The target is an alkaline-shock protein from Bacillota. Its binding site combines an exposed β-strand with an adjacent loop and the start of a helix. All structures and binding outcomes described here are computed rather than measured.

Target sequence: MAVSKYYRIEEANQEIGNIEIHSQVFEVIAHNATAEIEGVSKMFESISQSIADTFNSKKHRNGVEVEFDENGLVIDVYVSIKVGYAINEVAEKIQKNIHQMIYHMTSVKTSEIYVHVVSIDFD

Starting minibinder, 69 residues: SIDLEKLTVNELKELLIMILARKGGYTLVFHKGNVIIEYDGEPVIVIPLDQPEEELAEQLREAIEIMRQ

Predicted complex (target, then binder):
Amino acid sequence: MAVSKYYRIEEANQEIGNIEIHSQVFEVIAHNATAEIEGVSKMFESISQSIADTFNSKKHRNGVEVEFDENGLVIDVYVSIKVGYAINEVAEKIQKNIHQMIYHMTSVKTSEIYVHVVSIDFD
Amino acid sequence: SIDLEKLTVNELKELLIMILARKGGYTLVFHKGNVIIEYDGEPVIVIPLDQPEEELAEQLREAIEIMRQ
Repeated sequence: MAVSKYYRIEEANQEIGNIEIHSQVFEVIAHNATAEIEGVSKMFESISQSIADTFNSKKHRNGVEVEFDENGLVIDVYVSIKVGYAINEVAEKIQKNIHQMIYHMTSVKTSEIYVHVVSIDFD
Repeated sequence: SIDLEKLTVNELKELLIMILARKGGYTLVFHKGNVIIEYDGEPVIVIPLDQPEEELAEQLREAIEIMRQ
């Protein structure tokens, strides 16, 4: 079953109502924020994608998974890193850039950002 | 043969990632000041980054030895 998810942003001011953002918007932002970081080579489908939901297997092609918890968005990204780059520095830059880009574009806070390094790229 | 004592911390992370990639289902995850070995989304080994470099290197070497089995 293909499932489109929408994230509801609760507004303190009820005058403008609730805003719903399709989860794909966050996925695209996080993907771009990750891919632009120097040292990132490729992005991969999540390891759990094919196990968790057959109908949703294509949903995570961009190497990003999005959920929310009580404090905001939970983001998982799956990358390869070019050999010789300082891995902890690349991961930190990814986390900071995702947080900043999502917040600036949507006003939504990221609660957790997990950077999964799946492989090292020698190319 | 690889002499783990001669590798830098970053090279140990690179080696660990390569070992995990061959096993399948594992990733090295960076989250909240930890390096985490996960299997199918579940943490298996958690290594704090906020510690002396020698201690971090030793934990990475231990993780490599565990994962080679």

In the starting model, the binder's first strand pairs with the target strand at V115 and V117, while its first helix lies across target G84 to I87 and reaches I120 and F122. Each mutant is made from, and compared with, the best design so far, called the incumbent. Substituted positions always belong to the binder.

## L to K at position 28

The predicted effect of L to K at position 28 is to weaken binding greatly. In the incumbent, this first-strand leucine pairs its backbone with target V117, whereas the mutant cannot be placed reliably. Lysine could form the same backbone bond, so the likely problem is a charge in hydrophobic surroundings.

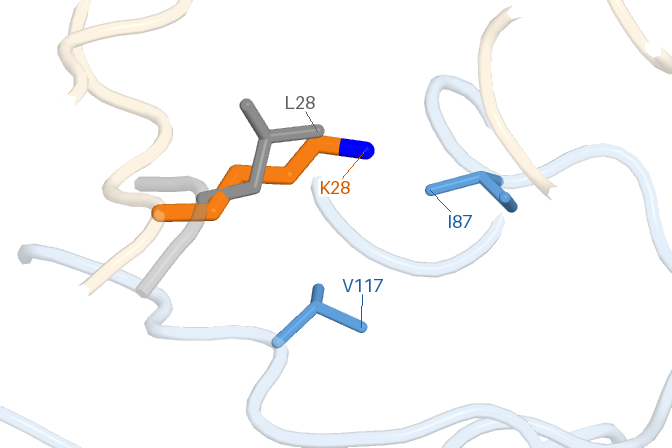
L to K at position 28, overlaid on the incumbent's pose, with the old side chain gray, the new one orange and target I87 and V117 blue. Only one of the repeated predictions is pictured each time, with dashes for its possible hydrogen bonds; the text follows the consensus of the predictions, so the two can differ.

## T to F at position 27

With T to F at position 27, predicted binding is weaker than for the incumbent. This strand threonine hydrogen-bonds to target H116; phenylalanine instead rests against Y78, H116 and V118. The added contact brings no benefit, perhaps because the ring is too bulky beside the paired strands.

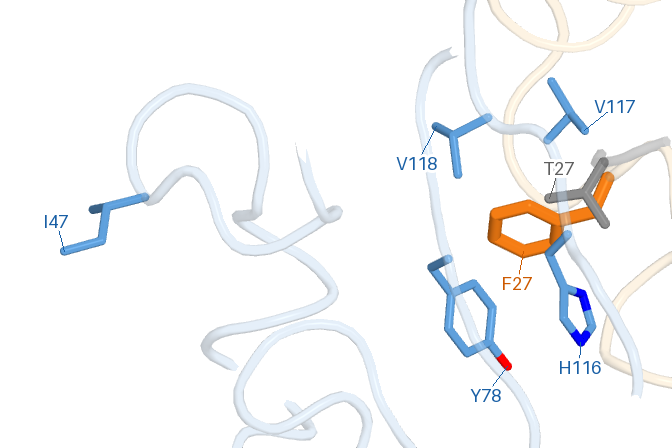
T to F at position 27, with target Y78, H116 and V118.

## E to L at position 14

Taking the incumbent as reference, E to L at position 14 is computed to be far worse. From the first helix, glutamate hydrogen-bonds to the backbone of target G84 and lies against I120. Leucine cannot supply that bond, which may explain why no convincing complex emerges.

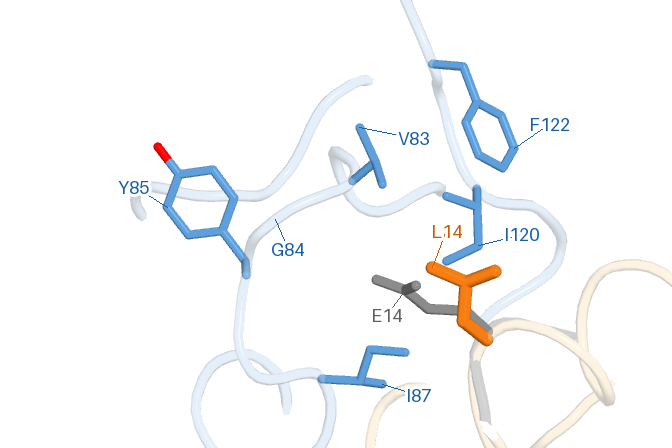
E to L at position 14, near target G84, Y85 and I120.

## D to P at position 40

D to P at position 40 is expected to disfavor complex formation strongly. The loop aspartate only grazes target I51, yet the mutant has no dependable binding geometry. So marginal a contact hardly explains this; proline's restricted backbone may distort the binder's own loop.

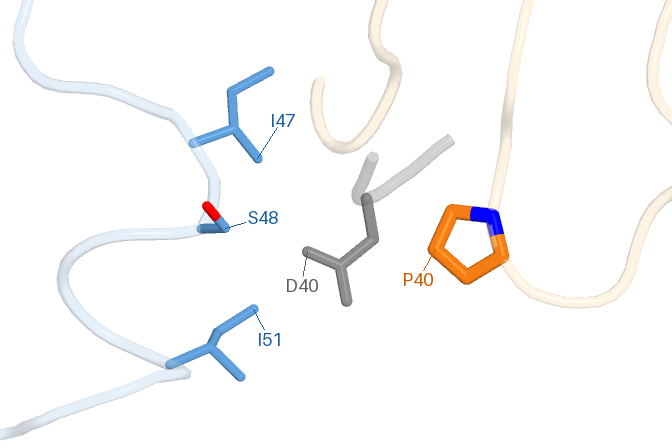
D to P at position 40, overlaid on the incumbent's pose, with target I47, S48 and I51.

## F to E at position 30

The mutant with F to E at position 30 performs far worse than the incumbent in the predictions. The strand phenylalanine nestles among target I87, N88, A91 and V117, while its backbone bonds to Q95 and V115. With glutamate the placement becomes uncertain, plausibly because burying a carboxylate in this largely nonpolar patch is costly.

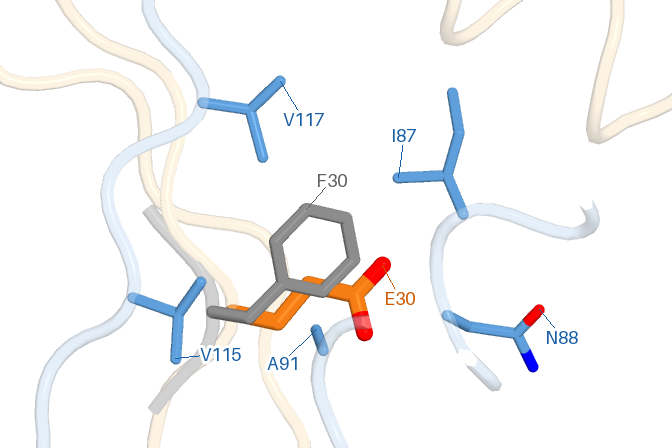
F to E at position 30, overlaid on the incumbent's pose, with target I87, A91 and V117.

## N to D at position 10

Within the first helix, N to D at position 10 sharply decreases predicted affinity. Aspartate keeps the contact with target A86 but loses the hydrogen bonds to the backbone of Y85 and I87, and binder H31 stops packing against target E112. Since the side chains are nearly identical in shape, the loss probably reflects the added charge or the missing amide donor.

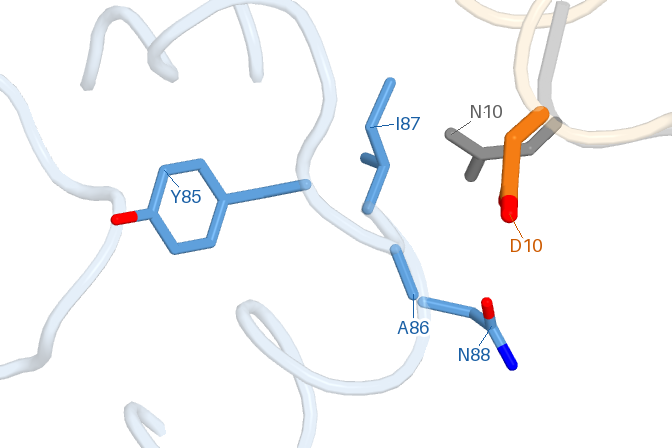
N to D at position 10, beside target Y85, A86 and I87.

## Y to V at position 26

Substituting Y to V at position 26 weakens modelled binding. The strand tyrosine only skims target I47, and valine only skims V117 and V118, but the binder shifts. Its I17 and A21 gain contact with target I87 and F122 respectively, while its N10 and E14 lose their bonds to the backbone of target G84, Y85 and I87. Tyrosine may therefore help hold the helix in register.

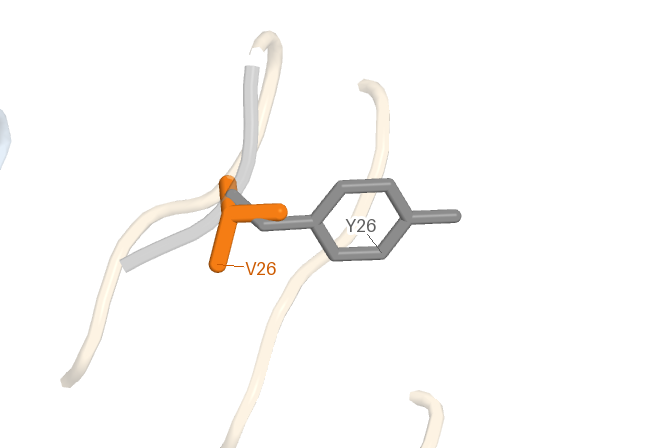
Y to V at position 26, with the incumbent overlaid on the new pose and no target residue near enough to draw.

## Y to L at position 26

With Y to L at position 26, binding is predicted to be much weaker than for the incumbent. As with valine, light contact moves from target I47 to V117 and V118, the binder shifts, and the same hydrogen bonds disappear. The same packing is gained, with binder A21 also reaching target I120, but apparently cannot compensate. The contacts do not show why leucine fares worse than valine.

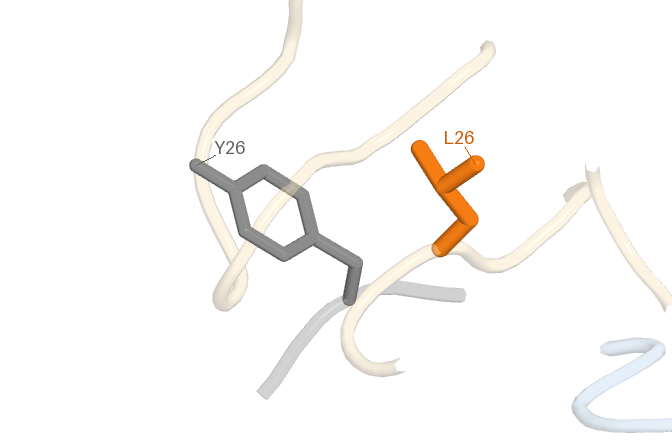
Y to L at position 26, with no target residue in drawing range.

## I to W at position 17

Relative to the incumbent, I to W at position 17 is computed to be worse. The helix isoleucine fits against target V117, S119 and I120, whereas tryptophan meets I87. Binder T27 gains contact with target V118, but binder N10 and E14 again lose their bonds to the target backbone. The large indole probably pushes the helix out of place.

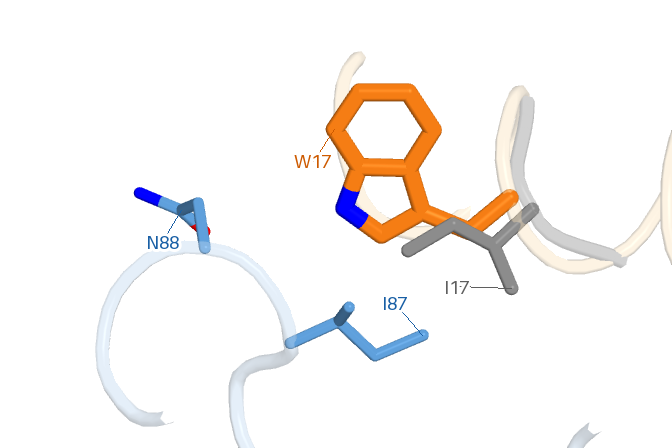
I to W at position 17, with the incumbent overlaid on the new pose, near target I87 and N88.

## T to G at position 27

T to G at position 27 is expected to leave complex formation essentially unaffected. The hydrogen bond to target H116 vanishes, as does the packing of binder H31 against target E112. That bond thus appears dispensable, supporting bulk as phenylalanine's problem here. Threonine is retained.

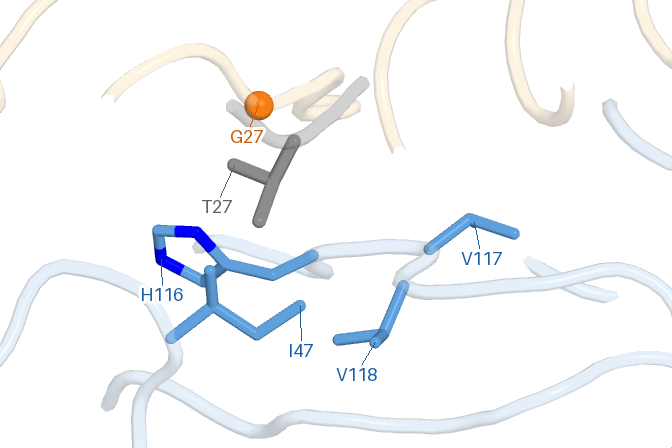
T to G at position 27, with target H116, V117 and V118.

## E to Q at position 11

The mutant with E to Q at position 11 is predicted to perform on par with the incumbent and is not kept. Neither residue at this helix position engages the target steadily, so its charge seems unimportant. A new contact between binder T27 and target V118 makes no evident difference.

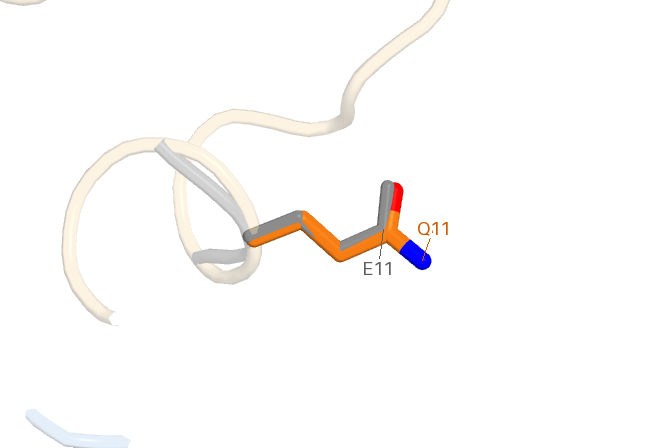
E to Q at position 11, with no target residue close enough to show.

## F to I at position 30

F to I at position 30 does not appreciably alter predicted affinity. Isoleucine preserves the backbone bonds and the packing against target I87 and A91, but gives up N88 and V117; binder H31 also stops packing against target E112. Together with the glutamate result, this suggests a need for hydrophobicity rather than aromaticity. Phenylalanine stays.

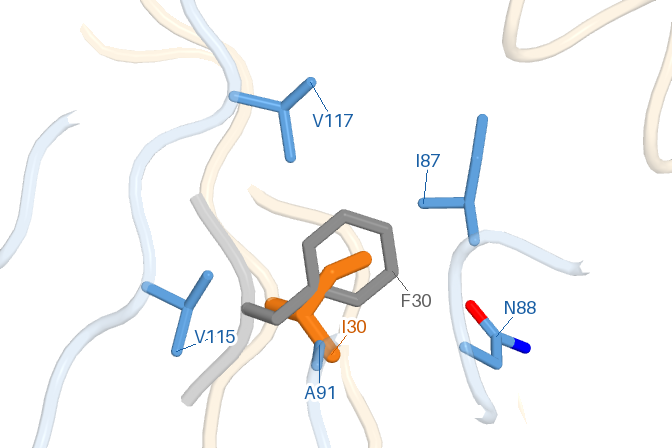
F to I at position 30, among target I87, N88, A91 and V117.

## K to R at position 32

The predicted effect of K to R at position 32 is to strengthen binding, and this mutant becomes the incumbent. Either loop residue lies against target E112 and forms a salt bridge with it, so the contacts do not explain the gain. Arginine's broad guanidinium group may offer better hydrogen-bonding geometry.

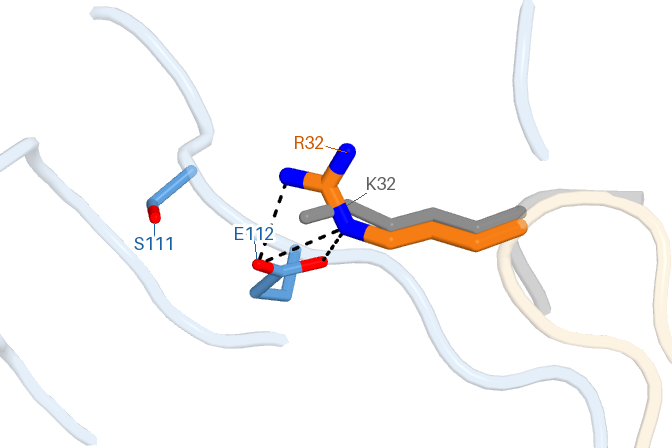
K to R at position 32, beside target S111 and E112.

## D to N at position 40

With D to N at position 40, modelled binding is about the same as for the new incumbent, which keeps its aspartate. Neither residue has a lasting contact with the target. The charge appears unnecessary, consistent with proline having acted through the loop's backbone.

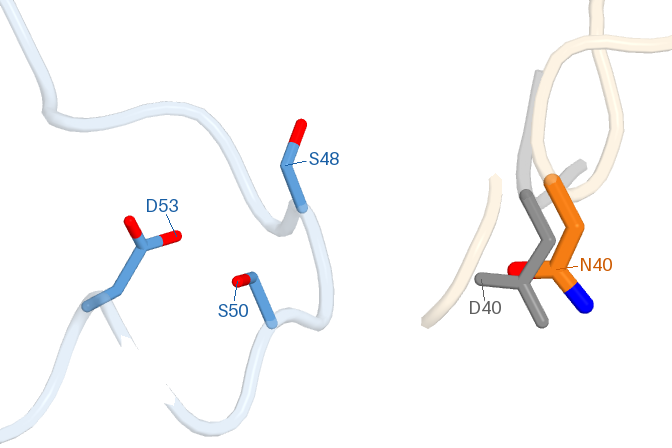
D to N at position 40, with target S48, S50 and D53.

## K to M at position 13

Set against the incumbent, K to M at position 13 is computed to be better, and it is carried forward alongside R32. In the incumbent, this helix lysine hydrogen-bonds to target N88; methionine instead packs against I87, while binder M18 loses contact with target I120. A flexible, uncharged side chain plausibly suits the nonpolar surface of I87.

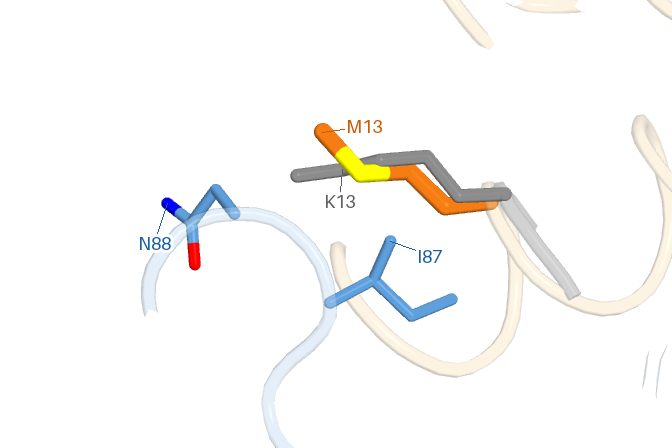
K to M at position 13, with target I87 and N88.

## I to V at position 17

I to V at position 17 is expected to have little effect on complex formation and is not adopted. Valine still meets target V117, S119 and I120, although it and binder N10 cease to pack against I87. The position seems to tolerate slight trimming better than tryptophan's bulk.

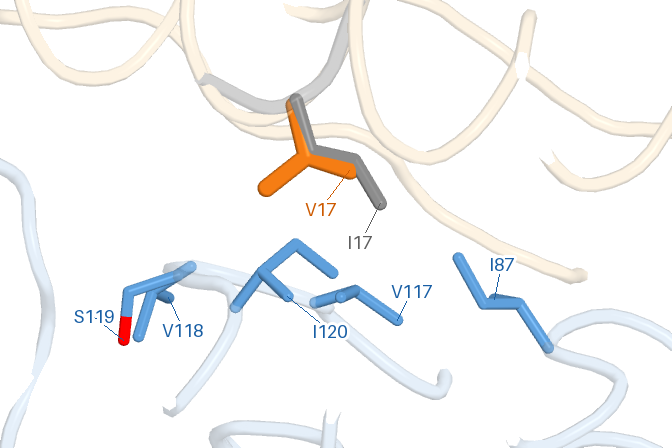
I to V at position 17, with target I87, V117, S119 and I120.

## L to Y at position 15

The mutant with L to Y at position 15 roughly matches the incumbent in predicted binding. Neither side chain makes sustained contact with the target, so this side of the helix presumably has room for a ring but nothing to gain from it. Leucine remains.

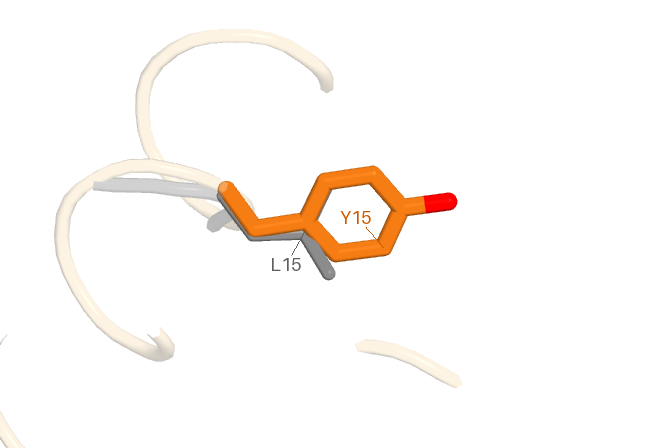
L to Y at position 15, with no target residue near enough to appear.

## V to H at position 29

Within the first strand, V to H at position 29 greatly decreases predicted affinity. Histidine lies against target Y114 and H116, just as valine does. Binder E14 and M18 gain contact with target V83 and I120 respectively, and binder N10 stops packing against target I87. These changes do not readily explain so large a loss; valine's compact, nonpolar shape and preference for strands may matter.

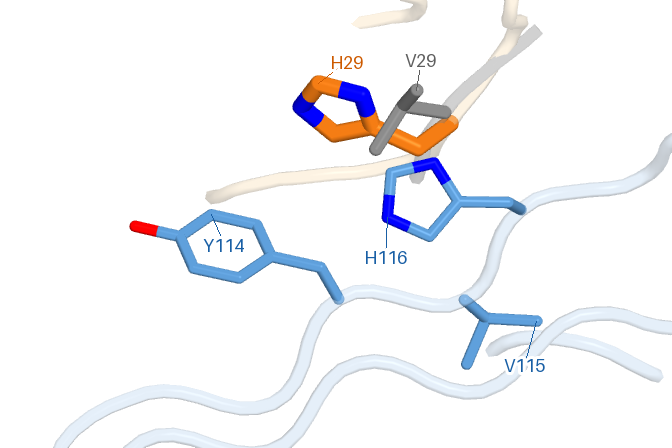
V to H at position 29, against target Y114, V115 and H116.

## The resulting design

The best design combines K to R at position 32 with K to M at position 13. It is predicted to bind far better than the starting design, and its interface is modelled with confidence.

Final sequence: SIDLEKLTVNELMELLIMILARKGGYTLVFHRGNVIIEYDGEPVIVIPLDQPEEELAEQLREAIEIMRQ

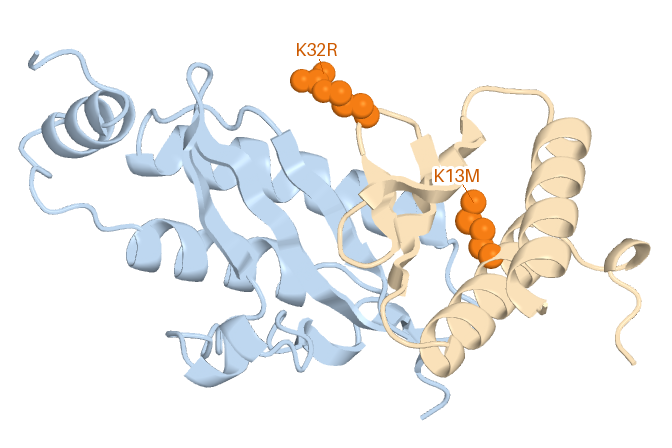
The final complex, with the target pale blue, the binder pale orange and the substituted M13 and R32 as orange spheres.

The predictions favor a binder whose strand pairs with target V115 and V117 and carries nonpolar side chains: leucine at 28, valine at 29, and phenylalanine or isoleucine at 30. Arginine is preferred at 32, where in the final model it forms a salt bridge with target E112 and bonds to the backbone of S111. On the binder's helix, N10 and E14 should keep their hydrogen bonds to the target backbone, with methionine at 13 covering target I87 and isoleucine or valine at 17.

The predictions disfavor the charged residues tried at binder positions 10, 28 and 30, leucine at 14, rings at 17, 27 and 29, proline at 40, and aliphatic replacements for Y26. Positions 11 and 15 tolerate the substitutions tried. Added packing does not appear to repay the loss of hydrogen bonds to the backbone of target G84, Y85 and I87.